The target is a DUF2283 domain-containing protein from Faecalibaculum rodentium.

Target sequence: MLSIKNPKIDYDSTYDVLYVRLNDSTNVYGDEEPDNLVFFRDLDTDEFVGITIMDYLHMLKTGDSRLSSVPANIDLSAINKSLNLRA

Starting antibody Fv, with each chain numbered sequentially: VH: EVQLLESGPGLVKPSQTLSLTCTVSGGSISRLIYDWSWIRQHPGKGLEWIGYIFPRRGTDYNPSLKSRVAMSVDTSKNQFSLTLSSVTAADTAVYYCARRIPLFKIFDIWGQGTLVTVSS VL: DIQMTQSPSSLSASVGDRVTIACRASQSISDDLNWYQQKPGKAPKLLIYAASSLQSGVPSRFSGSGSGTDFTLTISSVRPEDFATYFCQQSYTVPLTFGQGTKVDIK

Backbone model:
């Protein structure tokens, strides 16, 4: 599944946090379920804006089921390759 | 409406420890979507980032201050705090607390600022 | 550490003028550049993030451009409320650093 927009991806290797932004709207709210994941949506339109995943590399290595909550249009395999991250 | 307010002594003697608290109202400090920062502005100079604290993870401090600075969070009071030890006149500044949205890499909400003067 | 150099340090403008402020980073910061406005006695207010994205509620006369090391803030037609000091700030890596500011005064 491919994102419709060119996502901006950032990985904080110090704290193991992945940031993926699909939309430039800063008028957002965050849904923090499941724990360690934050789903950002536009306050007015509810359009998906981006996601924050804490303990990301750890979740990859342990096969954490919370990663299944990531929307299918975010290609984690492509992101991992572009960041040179290994499960 | 989320608001941030700095509090603490306005005058600190050299060699002592400066302590400031930022009180967050209208929102929770424990939300995962934010981290919390201290930024200072020296008289007649620009802004200097002091550090930020990330909920449940840790802190990053400006290397220029790292040996003297500590930050902490008190979730029960919805506050975060700064201590800066061994102060000198060079630490005189307006101190701001600020909210950061890491996804966008922005400081979107700032406190009003509090002047701290280091003087004998 | 990434040094942020603004130019000019100050300028005078009349209402309606086009104002341009430059910011240079000592190394590439991609588009991780923010612009803040600060009025006397007030905290900074975010105007532009990611080099060119306009923060919600900011008038469209403000625009940002650039990537890498060279960035520009433009006010297309300055208004009385725009007389303030402007700071660029890199958000590429810690320590987060600010330019020294550009004061925009009424002519």
């Amino acid at each position: 599944m491919l994102s419709i927009k060119n996502p901006k991806i950032d990985y904080d290797s110090t704290y193991d946090v992945l940031y993926v932004r699909l939309n430039d709207s800063t008028n957002v709210y965050g849904d923090e379920e499941p724990d360690n994941l934050v789903f950002f949506r536009d306050l007015d339109t509810d359009e998906f804006v981006g996601i924050t995943i804490m303990d990301y590399l750890h979740m990859l290595k342990t096969g954490d089921s919370r990663l299944s909550s990531v929307p299918a249009n975010i290609d984690l395999s492509a992101i991992n390759k572009s960041l040179n991250l290994r499960a | 409406e989320v608001q941030l307010l700095e509090s603490g002594p306005g005058l600190v003697k050299p060699s002592q420890t400066l302590s400031l608290t930022c009180t967050v109202s209208g929102g929770s400090i424990s939300r995962l979507i934010y981290d919390w920062s201290w930024i200072r502005q020296h008289p007649g100079k620009g802004l200097e980032w002091i550090g930020y604290i990330f909920p449940r993870r840790g802190t990053d401090y400006n290397p220029s201050l790292k040996s003297r600075v500590a930050m902490s969070v008190d979730t029960s009071k919805n506050q975060f705090s700064l201590t800066l030890s061994s102060v000198t006149a060079a630490d005189t500044a307006v101190y701001y607390c600020a909210r950061r949205i890491p996804l966008f890499k922005i400081f979107d909400i700032w406190g009003q600022g509090t002047l701290v003067t280091v003087s004998s | 550490d990434i040094q942020m150099t603004q130019s000019p340090s100050s300028l005078s403008a009349s209402v309606g003028d086009r104002v341009t402020i430059a910011c240079r980073a000592s190394q590439s910061i991609s588009d991780d550049l923010n612009w803040y406005q600060q009025k006397p006695g007030k905290a900074p207010k975010l105007l532009i993030y990611a080099a060119s994205s306009l923060q919600s509620g900011v008038p469209s006369r403000f625009s940002g451009s650039g990537s890498g090391t060279d960035f520009t803030l433009t006010i297309s037609s300055v208004r009385p409320e725009d007389f303030a000091t402007y700071f660029c700030q890199q958000s590429y890596t810690v320590p987060l650093t600010f330019g020294q500011g550009t004061k925009v005064d009424i002519k």

All structures and binding effects described here are computed, and however reasonable they look, none has been measured.

## Trial 1: heavy 60 and 104, light 56

Heavy Asp60Glu and Phe104Leu are tried together with light Ser56Asn. Heavy Phe104, in CDR-H3, lies against target Arg21, Ser25, Thr26, Val28 and Val49, whereas heavy Asp60 only grazes target Tyr15 and light Ser56 just reaches target Thr26.

The variant is expected to be a much weaker binder than the starting design, which remains the parent sequence. It cannot be placed reliably on the target, so there are no new contacts to read. Losing the well-packed ring at heavy 104 is the likeliest cause, though the other substitutions may contribute.

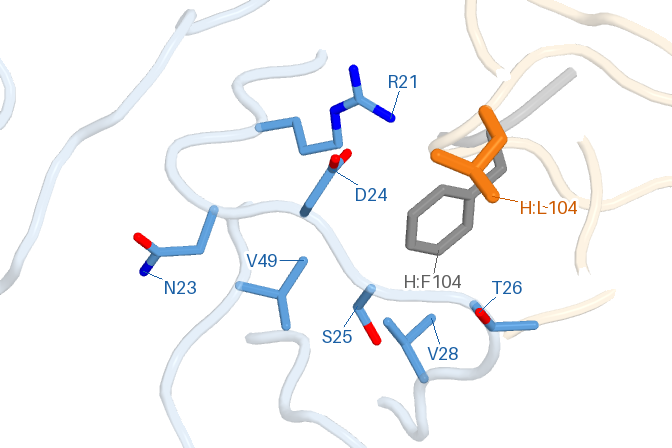
Heavy Phe104Leu, with the old side chain in gray, the new one in orange and target residues including Arg21, Thr26 and Val28 in blue. Here and below, any dashes link polar atoms that lie close in one sampled model; the description keeps to bonds found in a majority of the models.

## Trial 2: heavy 52, 56 and 103

This trial combines heavy Tyr52Leu, Arg56Asn and Leu103Val. Tyr52 has no lasting contact, and Arg56 forms a salt bridge with target Asp35. Leu103 nestles among target Tyr19, Arg21 and Phe40, with its backbone hydrogen-bonded to that arginine.

A weaker binder is expected, and the substitutions are dropped. Heavy Asn56 loses the salt bridge, while Val103 keeps the backbone bond and the aromatic neighbours but no longer packs against target Arg21. Valine may be too short here, although the effects cannot be separated.

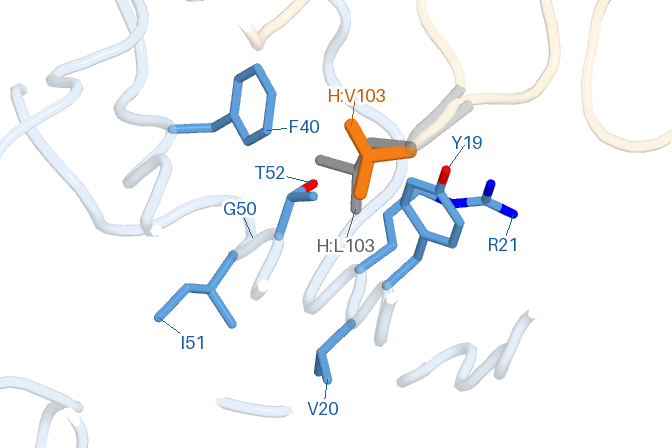
Heavy Leu103Val beside target Tyr19, Arg21 and Phe40.

## Trial 3: heavy 101

Heavy Ile101Phe changes a CDR-H3 residue that makes no consistent contact with the target.

This variant is expected to be a stronger binder and becomes the parent sequence. The new ring rests on target Val28 and Phe40, probably covering hydrophobic surface that isoleucine cannot reach. That seems to outweigh the loss of contact between heavy Ile106 and target Thr26.

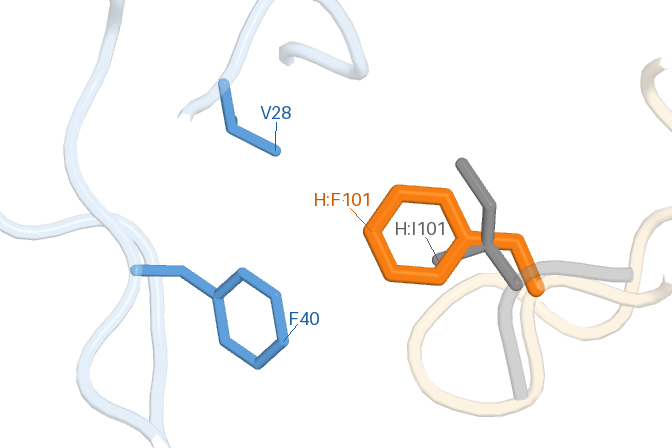
Heavy Ile101Phe with target Val28 and Phe40.

## Trial 4: heavy 34

Heavy Tyr34Phe removes the hydroxyl from a CDR-H1 side chain with no regular partner on the target.

Predicted binding is about the same, so the parent sequence keeps its tyrosine. Phenylalanine does not engage the target either, which suggests that the hydroxyl matters little to the interface.

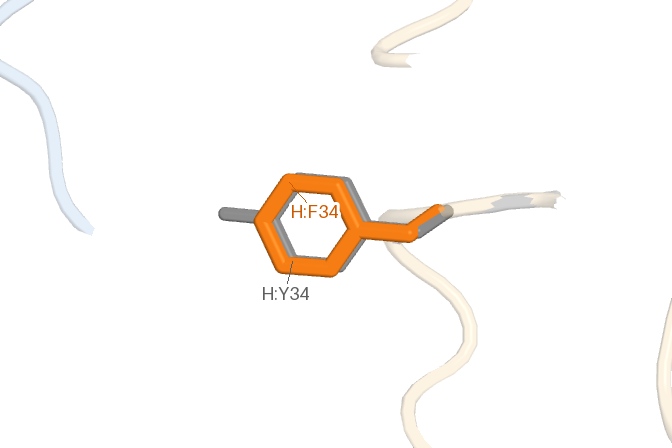
Heavy Tyr34Phe, with no target residue near enough to be drawn.

## Trial 5: heavy 104

Heavy Phe104Tyr adds a hydroxyl to the ring that, in the current parent sequence, touches target Arg21, Asp24, Ser25 and Thr26.

The variant is expected to bind about as well and is not carried forward. Tyrosine sits against target Arg21, Ser25, Thr26 and Val28 and hydrogen-bonds to the Ser25 backbone. The ring probably does most of the work, with the new bond perhaps only repaying the cost of taking the hydroxyl out of water.

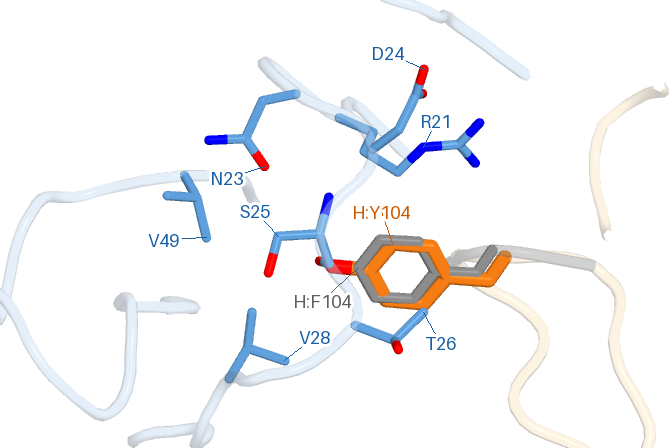
Heavy Phe104Tyr among target Arg21, Asp24, Ser25, Thr26 and Val28.

## Trial 6: heavy 54 and 60

Heavy Phe54Leu and Asp60Thr both lie in CDR-H2 near target Tyr15. Phe54 leans on that tyrosine, and Asp60 only brushes it.

Together they are expected to give a stronger binder, and both enter the parent sequence. Heavy Leu54 preserves the packing, and Thr60 hydrogen-bonds to target Tyr15. Nearby, heavy Arg57 gains a bond to the Tyr15 backbone and a salt bridge with target Asp55, while heavy Arg56 lets go of target Asp35. The loop appears to settle more snugly around the tyrosine, but neither substitution can be credited alone.

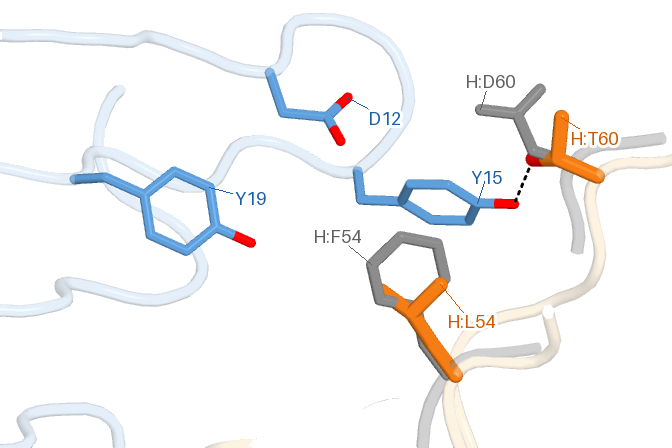
Heavy Phe54Leu and Asp60Thr near target Asp12, Tyr15 and Tyr19.

## Trial 7: heavy 57 and 59, light 49

Heavy Arg57Asp and Thr59Ile are combined with light Tyr49Arg. Heavy Arg57 pairs with target Asp55, touches Met54 and bonds to the backbone of Tyr15, a residue also held by the backbone of heavy Thr59. Light Tyr49, in the framework, lies against target Asp24 and Thr26 and bonds to the Asp24 backbone.

The result is expected to be a far weaker binder, and the parent sequence stands. No dependable model of the complex emerges. Aspartate at heavy 57 would replace a salt bridge with repulsion from target Asp55, and light Arg49 gives up an aromatic face. Either could be costly, and heavy Ile59 may play a part too.

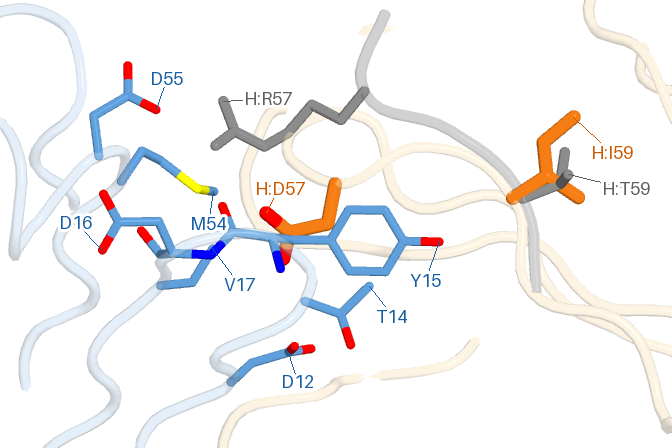
Heavy Arg57Asp and Thr59Ile, overlaid on the pose of the parent sequence, near target Tyr15, Met54 and Asp55.

## Trial 8: heavy 101, light 53

Heavy Phe101Ile comes with light Ser53Trp. Heavy Phe101 covers target Val28 and Phe40, and light Ser53 touches and hydrogen-bonds to target Asp24.

This pair is expected to make a weaker binder and is set aside. Heavy Ile101 loses hold of the hydrophobic patch, and light Trp53 still meets target Asp24 but without the hydrogen bond. Contacts of the heavy-chain arginines also shift. Given trial 3, losing the ring at heavy 101 probably explains at least part of the decline.

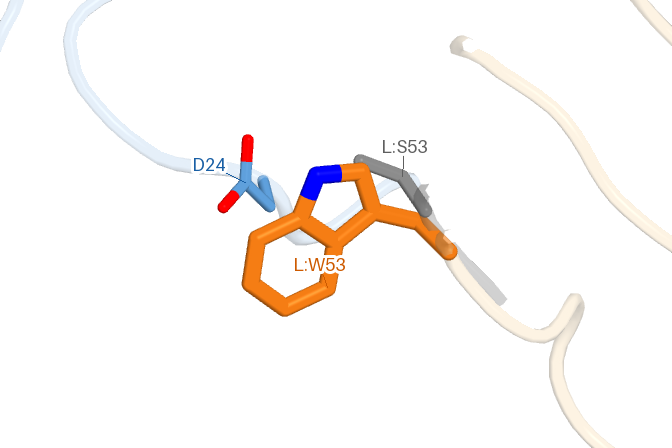
Light Ser53Trp next to target Asp24.

## Trial 9: heavy 32

Heavy Leu32Phe enlarges a CDR-H1 residue that sits against target Glu32, Asn36, Val38 and Met54.

Little change in binding is expected, and leucine stays. The ring keeps those neighbours and adds target Thr52, but heavy Arg31 loses its salt bridge to target Glu32. The gain and the loss may roughly cancel.

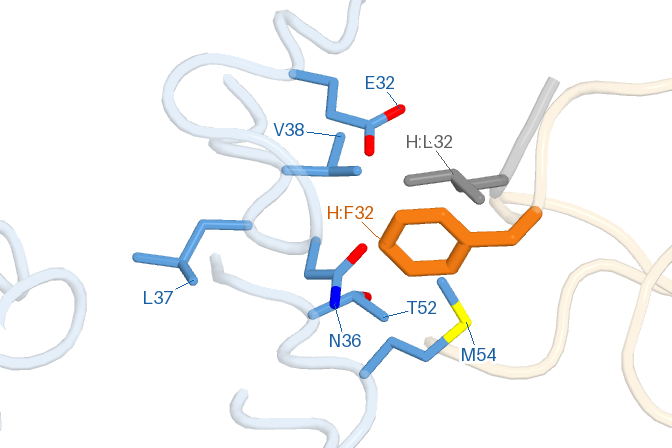
Heavy Leu32Phe among target Glu32, Asn36, Val38, Thr52 and Met54.

## Trial 10: heavy 33 and 58

Here the substitutions are heavy Ile33Val and Gly58Val. Ile33 contacts target Val38 and Phe40, while Gly58 makes only glancing contact with target Tyr15.

The variant is expected to be a weaker binder, so neither is kept. Heavy Val33 reaches target Phe40 but not Val38, and the backbone hydrogen bond to target Tyr15 moves from heavy Thr59 to Val58. Reduced packing could be responsible, as could strain from replacing a flexible glycine with a branched residue.

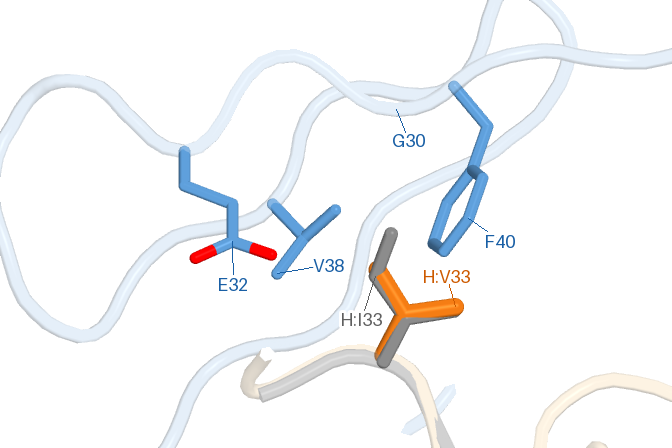
Heavy Ile33Val with target Gly30, Glu32, Val38 and Phe40.

## Trial 11: light 55

Light Gln55Asn shortens a CDR-L2 side chain that hydrogen-bonds to target Thr26.

Expected binding is essentially unchanged, and the parent sequence is retained. Asparagine also bonds to the threonine, so an amide of either length seems adequate.

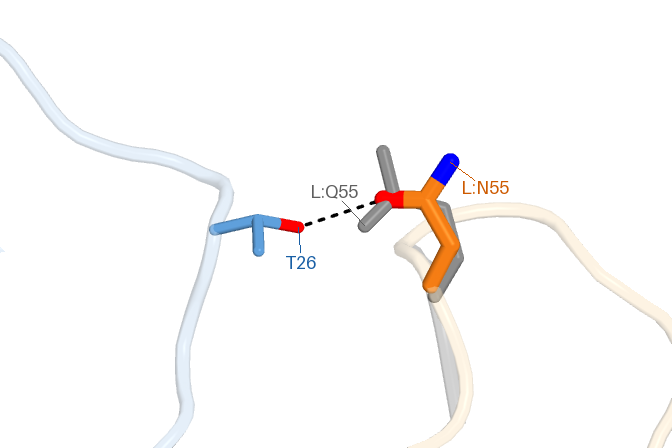
Light Gln55Asn beside target Thr26.

## Trial 12: light 31

Light Asp31Thr replaces a CDR-L1 carboxylate that forms a salt bridge with target Lys8.

The variant is expected to be a comparable binder and is not adopted. Threonine makes no persistent contact, so the bridge disappears at little apparent cost. Ion pairs often contribute little when water can compete for both charges, which may be the case here.

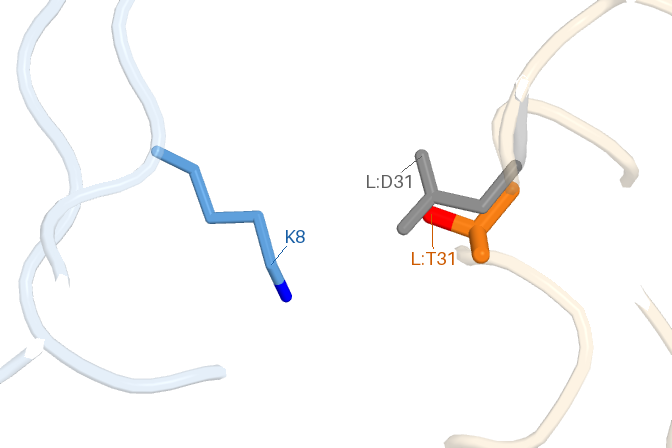
Light Asp31Thr near target Lys8.

## Trial 13: heavy 104

Heavy Phe104Asn puts a small polar amide in place of the ring lying on target Arg21, Ser25 and Thr26.

A much weaker binder is expected, and phenylalanine is retained. The variant has no trustworthy bound arrangement, but this time the effect belongs to a single substitution. With tyrosine tolerated and the leucine-containing variant faring badly, the simplest reading is that this site needs a broad aromatic surface.

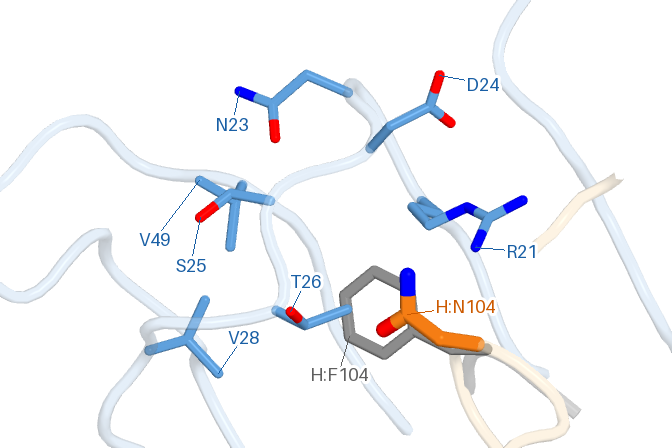
Heavy Phe104Asn with target Arg21, Ser25, Thr26 and their neighbours.

## Trial 14: heavy 33 and 56, light 91

Heavy Ile33Glu and Arg56Gly are tried with light Ser91Asp. Heavy Ile33 rests on target Val38 and Phe40, while neither heavy Arg56 nor light Ser91 has a stable target contact in the parent sequence.

The combination is expected to be a stronger binder, and all three substitutions are carried forward. Heavy Glu33 still touches both hydrophobic residues, presumably through its methylene groups, while heavy Gly56 and light Asp91 remain unengaged. Elsewhere, heavy Arg31 loses its salt bridge to target Glu32, heavy Leu32 its contact with target Val38, and heavy Arg57 its bond to target Tyr15. The contacts do not explain the improvement, and no substitution can be singled out.

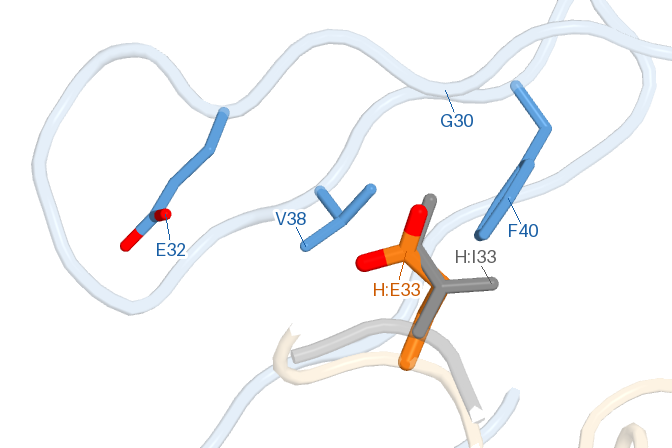
Heavy Ile33Glu near target Gly30, Glu32, Val38 and Phe40.

## Trial 15: heavy 54 and 103, light 31

Heavy Leu54Ile and Leu103Val are joined by light Asp31Trp. Heavy Leu54 touches target Tyr15, heavy Leu103 fits against target Tyr19, Arg21 and Phe40, and light Asp31 pairs with target Lys8.

This variant is expected to be a weaker binder, leaving the parent sequence in place. Heavy Ile54 keeps its contact, and light Trp31 loses a salt bridge that looked dispensable in trial 12. As in trial 2, heavy Val103 retains its backbone bond to target Arg21 but stops packing against it. Renewed CDR-H1 contacts with target Glu32 apparently do not compensate. The repeated pattern points to the valine, although it is never tested alone.

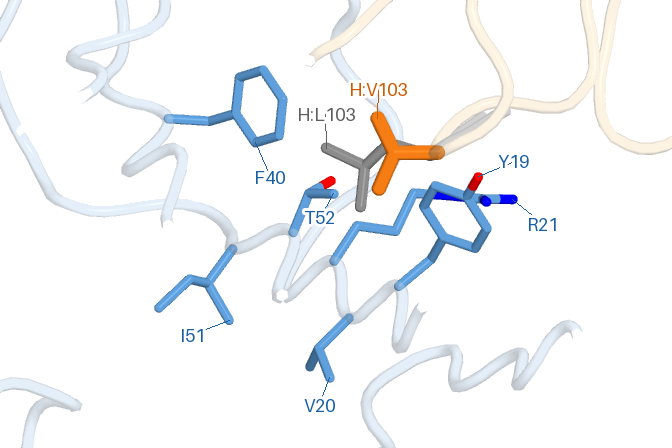
Heavy Leu103Val among target Tyr19, Arg21, Phe40 and Thr52.

## The best design

The best design comes from trial 14 and is expected to be a much stronger binder than the starting antibody, with a confidently modelled interface. It carries heavy Ile33Glu, Phe54Leu, Arg56Gly, Asp60Thr and Ile101Phe, together with light Ser91Asp.

Final sequence: VH: EVQLLESGPGLVKPSQTLSLTCTVSGGSISRLEYDWSWIRQHPGKGLEWIGYILPGRGTTYNPSLKSRVAMSVDTSKNQFSLTLSSVTAADTAVYYCARRFPLFKIFDIWGQGTLVTVSS VL: DIQMTQSPSSLSASVGDRVTIACRASQSISDDLNWYQQKPGKAPKLLIYAASSLQSGVPSRFSGSGSGTDFTLTISSVRPEDFATYFCQQDYTVPLTFGQGTKVDIK

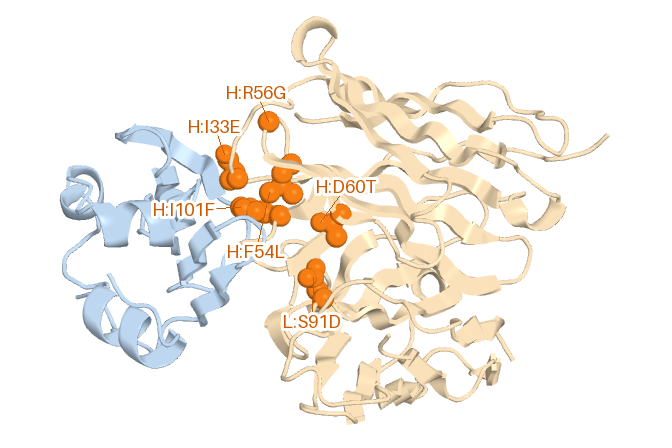
The whole final complex, with the target in pale blue, the binder in pale orange and side chains that differ from the start as orange spheres.

## What this target wants

The predictions favor a hydrophobic CDR-H3 at the heart of the interface. The clearest evidence is for phenylalanine at heavy 101, reaching target Val28 and Phe40, and for phenylalanine or tyrosine at heavy 104, against target Arg21 and the loop around Thr26. Less directly, they favor leucine at heavy 103 to span target Tyr19, Arg21 and Phe40. Heavy Pro102 on target Tyr19 and heavy Lys105 paired with target Asp10 complete this surface, though neither is varied.

Around that core, the favored CDR-H2 holds target Tyr15 with heavy Leu54 and a hydrogen-bonding Thr60, and offers a positive Arg57 to target Asp55. Light Tyr49 and an amide at light 55 meet the target loop at Asp24 and Thr26. Heavy 32 accepts leucine or phenylalanine, and the charge at light 31 appears optional. Heavy Glu33, heavy Gly56 and light Asp91 are supported only as a set.

The predictions argue most firmly against giving up the rings at heavy 101 and 104. On the evidence of combined substitutions, they also caution against valine at heavy 33, 58 or 103, an acid at heavy 57, and arginine at light 49.